# Shaping a minibinder for a PadR-like regulator

The starting design is a 93-residue minibinder that lays two helices and a leading loop against a PadR-like transcriptional regulator from Acidilobus. All structures and outcomes here are computed, not measured.

Target sequence: MLDMKGGLLRGLATFMILAELAERPKCGYEIGKDISQKVGGKLPPGYVYVMLSMLEKKGLVESSPIGERKKEYRITEKGIDFLIEHEQHIDKVIALLREVEGVARSLRYSRLQKSGGLREGEPSQS

Starting design: DEDSDDFTGAAGKRRYRRMKRRMIRMNRRELRQARRALRRLTRRLARLEAAPDPDSPETREAKLETIALIKYAIAVIRATIESLKYILSFLDD

Predicted structure:
């Protein structure tokens, strides 16, 4: 079976990291922890650091040392622009998830009708 | 090194490239798997919707529930595919 939560979470990592840093500067551990708490899942630690390195190379975040082998990251103006400009990708994912919500409502409604049919003396249901 | 990875220097650059390749492979594998699942479910849905309705109300109701479950799975898989396509495009630069 596919890891639907993991794949979806990883695909949105760029936006989640930028959003966390738009709130305030954070170290990589903090970013991973805050994301995990919000979504109830965990990004692998190496995934977060590779993504931060890529974001920094693209100029979307920048870092400064705060100790031996520890960095604090902050979003740049270009990073804020990126987050705003790519809102349509986020909108597309939301639209697809709304389809899921619609199907879930349909299934719930179908089950309520089955229960109602049973109560109305329908001969049997398998 | 629980709080950071050092990607500087020759060794750091090699570690970064190795980790990035692993991320790309993992995401590509999941995308292939998701696309295969989408094709299978789409074909099954088409056959169910094209088949004559069953004679009994019970089997007709079961068919409708199965169709709804397949549509649910398709919607989740589509969202996952879009997310994986995006991150792979980003990783590929």
């Amino acid at each position: 079976m596919l890891d639907m939560k993991g794949g979806l979470l990883r695909g949105l990592a760029t936006f989640m990291i930028l959003a966390e840093l738009a709130e305030r500067p954070k170290c990589g551990y903090e970013i991973g922890k805050d994301i995990s708490q919000k979504v109830g899942g965990k990004l692998p630690p190496g995934y977060v650091y590779v993504m931060l390195s890529m974001l920094e190379k693209k100029g979307l975040v920048e870092s400064s040392p705060i100790g031996e082998r520890k960095k604090e990251y902050r979003i740049t103006e270009k990073g804020i622009d990126f987050l705003i400009e790519h809102e349509q990708h986020i909108d597309k994912v939301i639209a697809l998830l709304r389809e899921v919500e619609g199907v879930a409502r349909s299934l719930r409604y179908s089950r309520l009708q089955k229960s109602g049919g049973l109560r109305e003396g329908e001969p049997s249901q398998s | 090194d629980e709080d950071s990875d050092d990607f500087t220097g020759a060794a750091g650059k090699r570690r970064y490239r190795r980790m990035k390749r692993r991320m790309i492979r993992m995401n590509r594998r999941e995308l292939r798997q998701a696309r295969r699942a989408l094709r299978r479910l789409t074909r099954r849905l088409a056959r169910l919707e094209a088949a004559p309705d069953p004679d009994s109300p019970e089997t007709r109701e079961a068919k409708l529930e199965t169709i709804a479950l397949i549509k649910y799975a398709i919607a989740v898989i589509r969202a996952t595919i879009e997310s994986l396509k995006y991150i792979l495009s980003f990783l590929d630069d």

The binder's loop rests on target Tyr49. Its first helix crosses target Tyr47, Val50 and Met54 and makes polar contacts with target Arg10. Its second helix runs from target Lys114, past Val100 and Leu96, to a largely hydrophobic patch around Phe15, Met51 and Phe82.

Each round alters binder residues in the working design, the best so far, and is compared with it. Changes carry forward only where stated.

## 1. What does Ala34→Pro/Glu58→Arg do?

This pair is expected to hurt. Ala34 only grazes target Leu2, Glu58 has no lasting partner, and the variant cannot be placed reliably. Proline may disrupt the first helix.

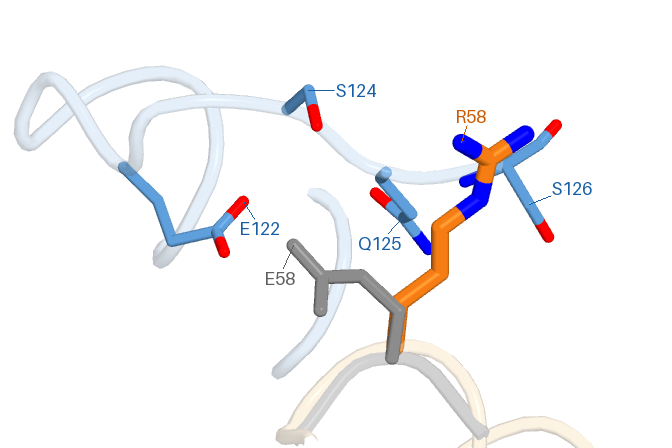
Binder Glu58→Arg, overlaid on the earlier pose near target Glu122, Ser124 and Gln125, with the old side chain gray, the new one orange and target residues blue. Throughout, dashed lines are the polar contacts of just the one model drawn; the description keeps to bonds found in a majority of the models.

## 2. How does Phe7→Met/Ala75→Arg fare?

The prediction is for weaker binding, with no trustworthy pose. Phe7 normally lies on target Tyr49 and Val50, and Ala75 on target Glu99 and Val100. Losing the ring or crowding the alanine's site could be responsible.

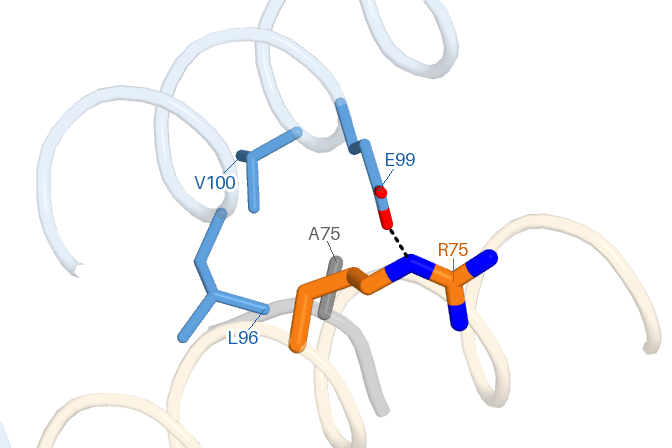
Binder Ala75→Arg near target Leu96, Glu99 and Val100.

## 3. What follows from Asp3→Gln/Leu69→Tyr/Glu82→Ile?

Little difference is expected. Gln3 loses a backbone hydrogen bond to target Tyr49. Tyr69 stays on target Leu107 and hydrogen-bonds to target Arg111, which loses its salt bridge with binder Glu65. Ile82 trades a salt bridge to target Lys92 for packing on target Val93. Gains and losses may cancel.

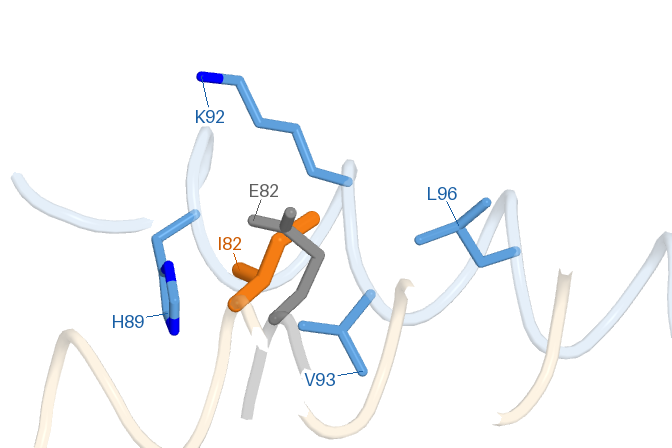
Binder Glu82→Ile near target Lys92, Val93 and Leu96.

## 4. What about Gln33→Ile/Glu58→Lys/Lys71→Val/Tyr86→Gln?

Together they are expected to hurt, and their pose is uncertain. Only Tyr86 had substantial contacts, against target Phe15, Phe82, His86 and His89. Removing its ring from that aromatic cluster is a plausible cause.

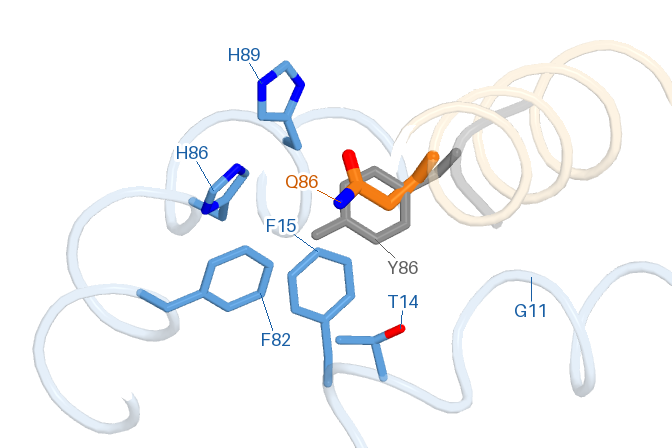
Binder Tyr86→Gln near target Phe15, Phe82, His86 and His89.

## 5. Does Phe7→Ile/Glu82→Asp matter?

Predicted binding suffers, and no dependable pose emerges. Isoleucine removes the ring beside target Tyr49, while aspartate shortens the side chain that reached target Lys92 and Leu96. Either could contribute.

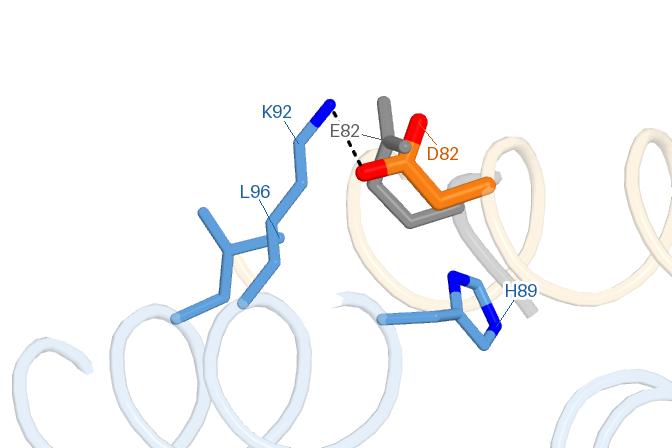
Binder Glu82→Asp near target His89, Lys92 and Leu96.

## 6. What comes of Ala79→Phe/Ile87→Val?

These changes are expected to hurt, leaving the binder's placement in doubt. Ala79 sits against target Leu96, where a ring may not fit. Valine trims a side chain that touched target Gly11 and Met51.

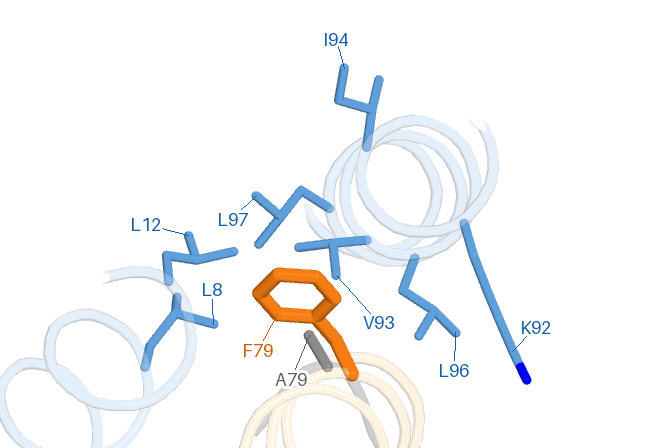
Binder Ala79→Phe, overlaid on the earlier pose near target Leu8, Val93, Leu96 and Leu97.

## 7. What is the effect of Glu58→Gln/Tyr72→Phe?

Predicted binding stays about level. Position 58 still has no regular partner, and Phe72 keeps target Val100 but lets go of Val103. The tyrosine hydroxyl appears dispensable.

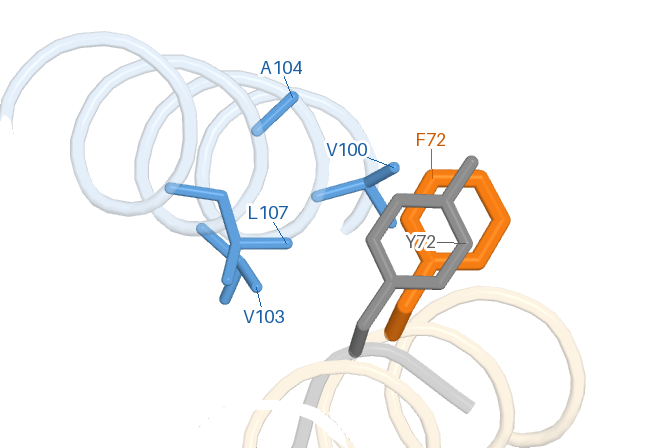
Binder Tyr72→Phe near target Val100 and Val103.

## 8. How does Ser4→Lys/Ser83→Gln turn out?

It is expected to hurt, and the model finds no convincing pose. Ser4 is peripheral, but Ser83 nestles against target Gly11 and hydrogen-bonds to the backbone of target Leu8. Glutamine may be too long for so close an approach.

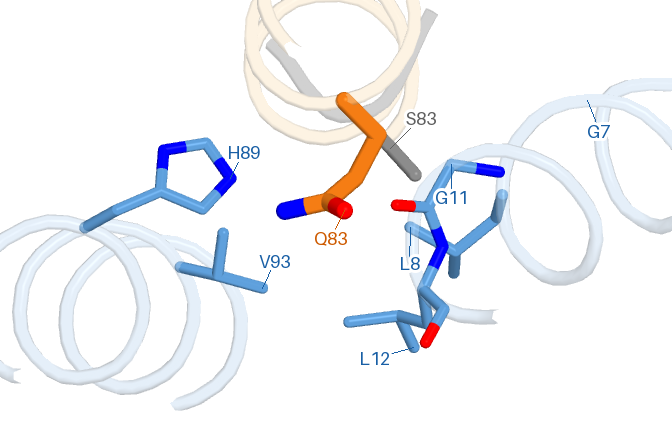
Binder Ser83→Gln near target Leu8, Gly11 and Leu12.

## 9. What happens with Tyr86→Phe/Phe90→Val?

The pair is expected to help and enters the working design. Phe86 stays in the target's aromatic cluster, adding Thr14 and leaving His89, which binder Glu82 and Lys85 now contact. Val90 keeps only target Leu55 and Phe82. A less polar ring may suit the cluster, though neither change is tested alone.

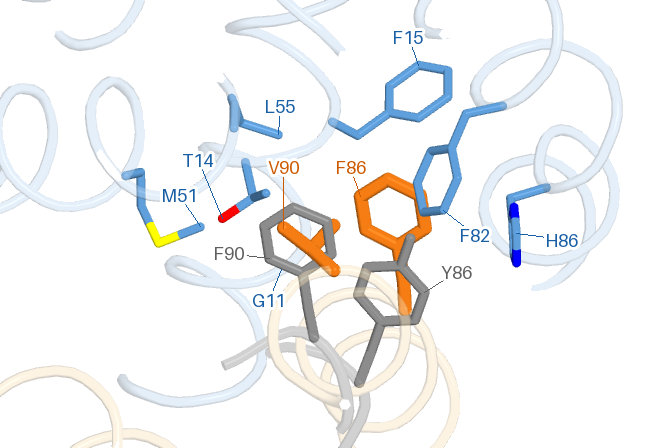
Binder Tyr86→Phe/Phe90→Val near target Thr14, Phe15, Leu55 and Phe82.

## 10. What does Glu2→Lys/Val76→Phe/Ile87→Met bring?

Expect this set to hurt. Lys2 makes no lasting contact, Phe76 adds target Met4 and Leu8, and Met87 shifts from target Arg10 to Gly11 and Met51. Binder Glu82 and Lys85 lose target His89, but the contacts give no clear explanation.

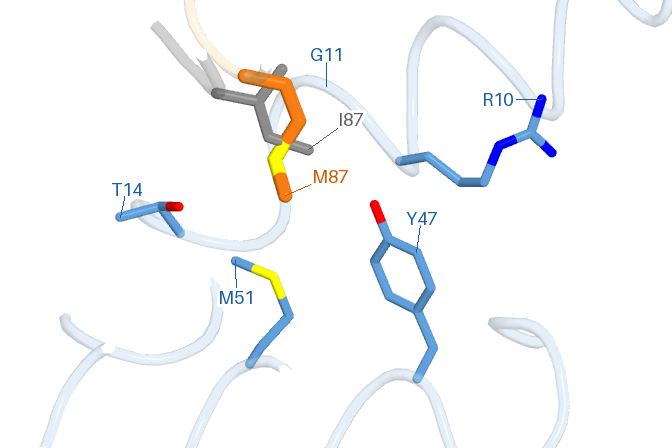
Binder Ile87→Met near target Arg10, Gly11 and Met51.

## 11. How about Glu30→Ser/Val76→Tyr?

Predicted binding improves, so the working design takes both. Ser30 replaces a salt bridge to target Arg10 with a hydrogen bond. Where Val76 touched only target Val100, Tyr76 also covers Met4, Lys5 and Leu8. That broader packing may help, although a similar ring accompanied a loss in round 10.

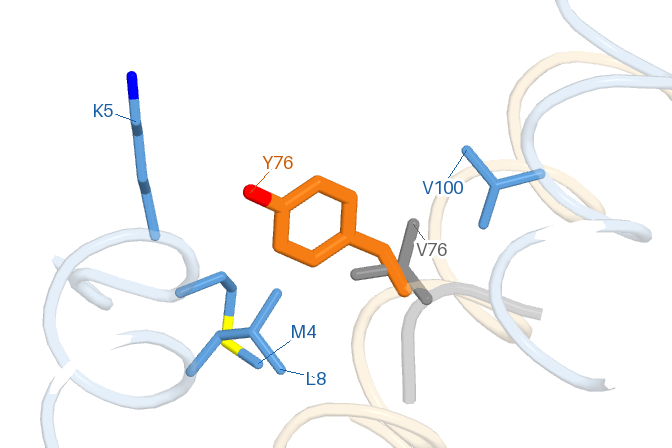
Binder Val76→Tyr near target Met4, Lys5, Leu8 and Val100.

## 12. What does Asn27→Leu/Ile77→Val do?

This is expected to hurt badly, with no reliable pose. Asn27 hydrogen-bonds to target Arg10 and Tyr47, which leucine's side chain cannot do. That seems a likelier cause than trimming Ile77 beside target Met4.

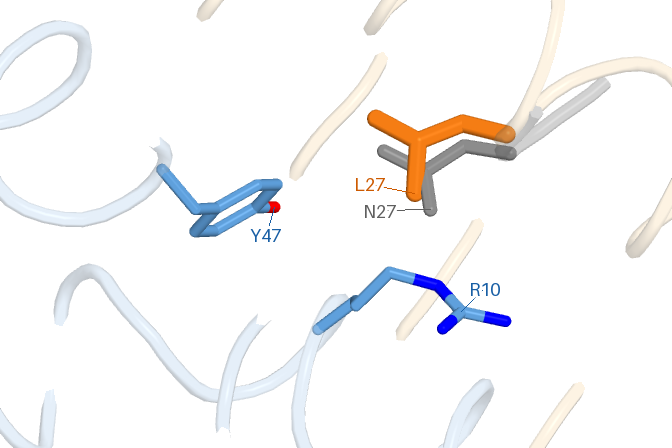
Binder Asn27→Leu near target Arg10 and Tyr47.

## 13. How does Pro57→Ala/Glu82→Asp compare?

It is expected to hurt. Position 57 has no steady partner either way. Asp82 keeps the salt bridge to target Lys92 but stops packing against it, while binder Tyr76 and Arg78 lose target Val100 and Leu96. Charge alone seems insufficient here.

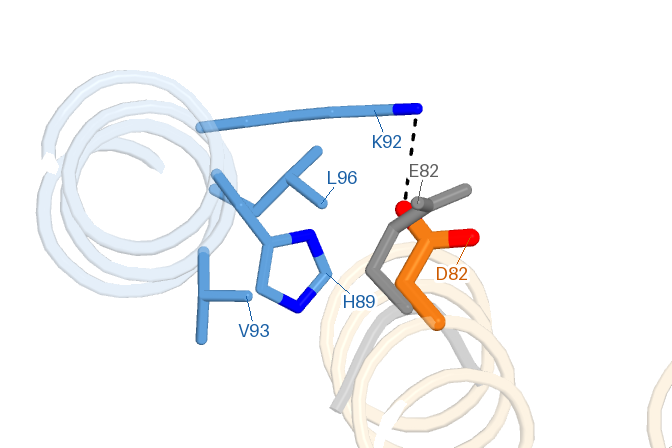
Binder Glu82→Asp near target His89, Lys92 and Val93.

## 14. What follows from Asn27→Asp/Ser83→Ala/Ile87→Val/Val90→Phe?

The combination is expected to help, and all four changes are kept. Asp27 forms a salt bridge with target Arg10 while still hydrogen-bonding to target Tyr47. Ala83 stays on target Gly11 and Leu12, and Val87 keeps Gly11 but leaves Met51. The restored Phe90 expands from target Met54 alone to Thr14, Met51, Leu55, Lys58 and Phe82 as well. Charge pairing and fuller packing may both contribute.

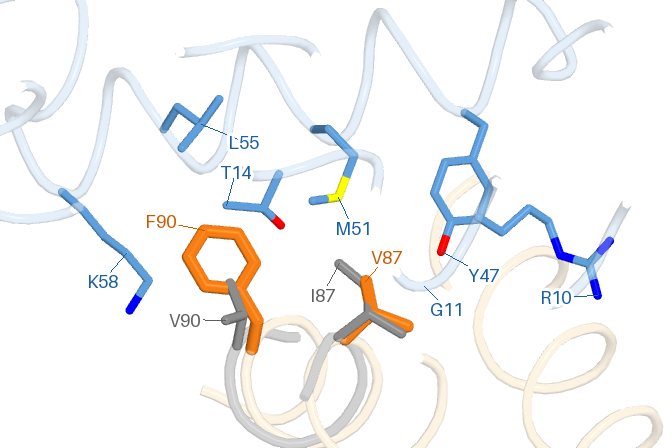
Binder Val90→Phe/Ile87→Val near target Gly11, Thr14, Met51 and Leu55.

## 15. What about Asp3→Asn/Glu82→Leu/Leu91→Met?

These are expected to help and join the working design. Asn3 gives up the backbone hydrogen bond to target Tyr49. Leu82 exchanges its salt bridge for packing on target His89, Lys92 and Val93, and Met91 reaches target Met51 as well as Met54. Added nonpolar contact may outweigh the lost polar bonds.

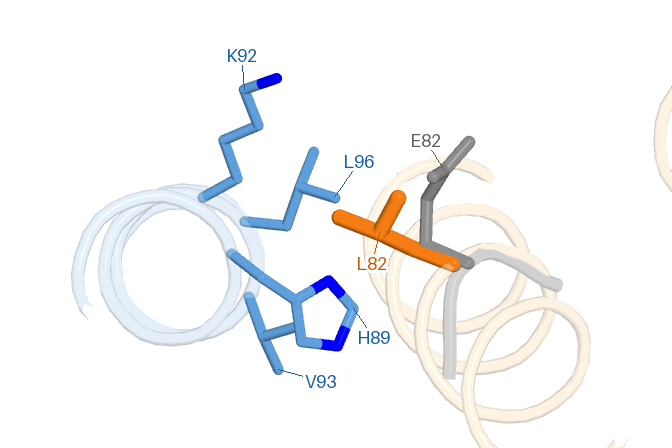
Binder Glu82→Leu near target His89, Lys92 and Val93.

## 16. What comes of Asn3→His/Phe7→Trp/Leu84→Phe?

Binding is predicted to weaken. His3 has no steady contact, and Trp7 merely brushes target Tyr49, where Phe7 covered Tyr49, Val50 and Ser53. Phe84 adds target Arg10 to Gly7. The larger ring at position 7 may fit poorly.

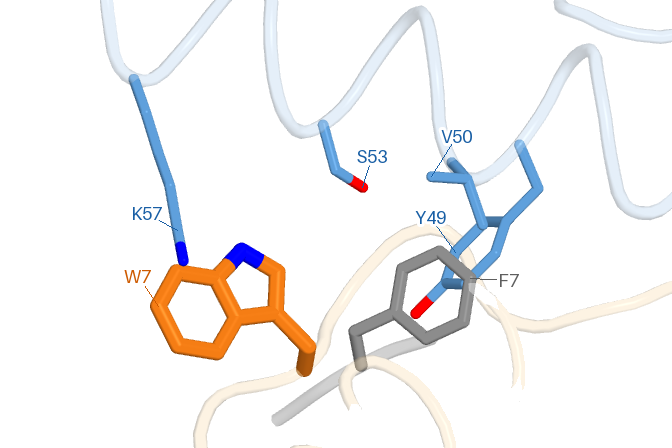
Binder Phe7→Trp near target Tyr49, Val50 and Ser53.

## 17. What is the effect of Tyr72→Gly/Arg78→Lys?

Both are carried forward, as the pair is expected to help. Gly72 largely abandons the ring's contacts with target Val100, Val103 and Ala104, while Lys78 stays on target Leu96. Binder Tyr76 gains target Leu97, and binder Asp5 gains a backbone hydrogen bond to target Lys71. Removing bulk may let the binder settle differently, but the cause is unclear.

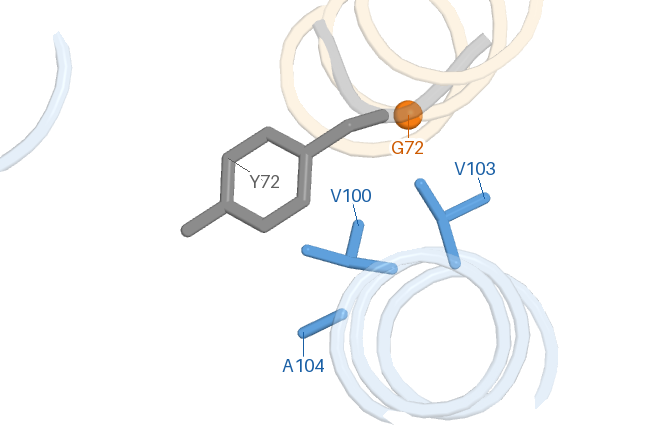
Binder Tyr72→Gly near target Val100, Val103 and Ala104.

## 18. How does Asp27→Phe/Ala68→Tyr fare?

It is expected to hurt severely. Phe27 lies against target Arg10 and Tyr47 but loses the salt bridge and hydrogen bond, and binder Ser30 also lets go of Arg10. Tyr68 packs more fully on target Leu107. As in round 12, losing polarity at position 27 is the likely problem.

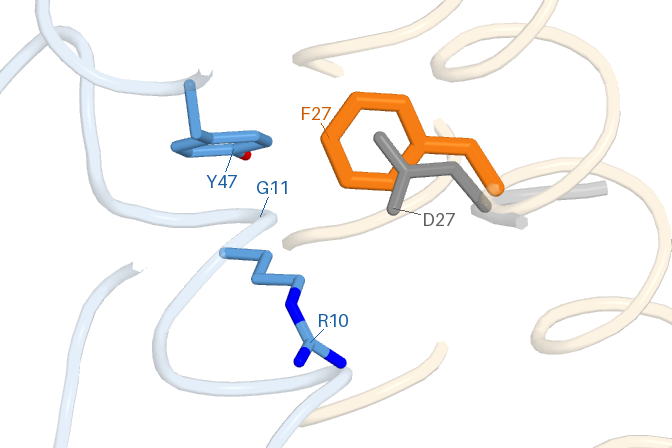
Binder Asp27→Phe near target Arg10 and Tyr47.

## 19. What happens with Met23→Lys/Ala37→Pro?

The two are expected to hurt. Lys23 keeps target Tyr47 but swaps Val50 for Met51, bringing charge to a hydrophobic patch. Pro37 loses a faint contact with target Leu2 and may distort the first helix.

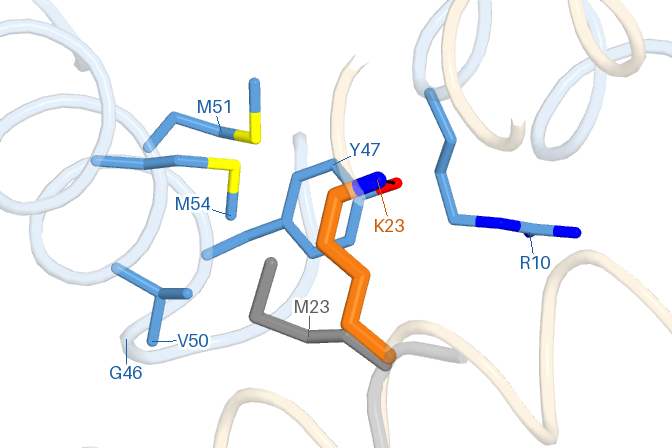
Binder Met23→Lys near target Tyr47, Val50 and Met51.

## What this target wants

The best design is the one from round 17. It has a confidently modelled interface and is predicted to bind far better than the start.

Final design: DENSDDFTGAAGKRRYRRMKRRMIRMDRRSLRQARRALRRLTRRLARLEAAPDPDSPETREAKLETIALIKGAIAYIKATILALKFVLSFMDD

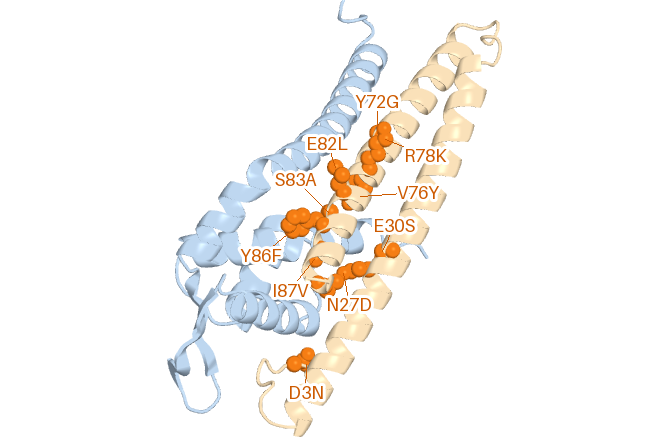
The final complex, with the target pale blue, the binder pale orange and side chains that differ from the start as orange spheres.

Because changes came in groups, each preference is an inference. The predictions favor a hydrophobic second helix: Tyr76 against target Met4, Leu8 and Val100, Leu82 beside target Val93, Phe86 among the target's aromatic residues, and Phe90 and Met91 around target Met51. They favor small side chains at binder positions 75, 79 and 83, while position 72 needs no ring.

Elsewhere, they favor binder Phe7 and Met23 on target Val50, and a polar pair, Asp27 and Ser30, facing target Arg10. They argue against prolines in the first helix, lysine at binder position 23, aspartate at 82, glutamine at 86 and, most strongly, a hydrophobic side chain at 27.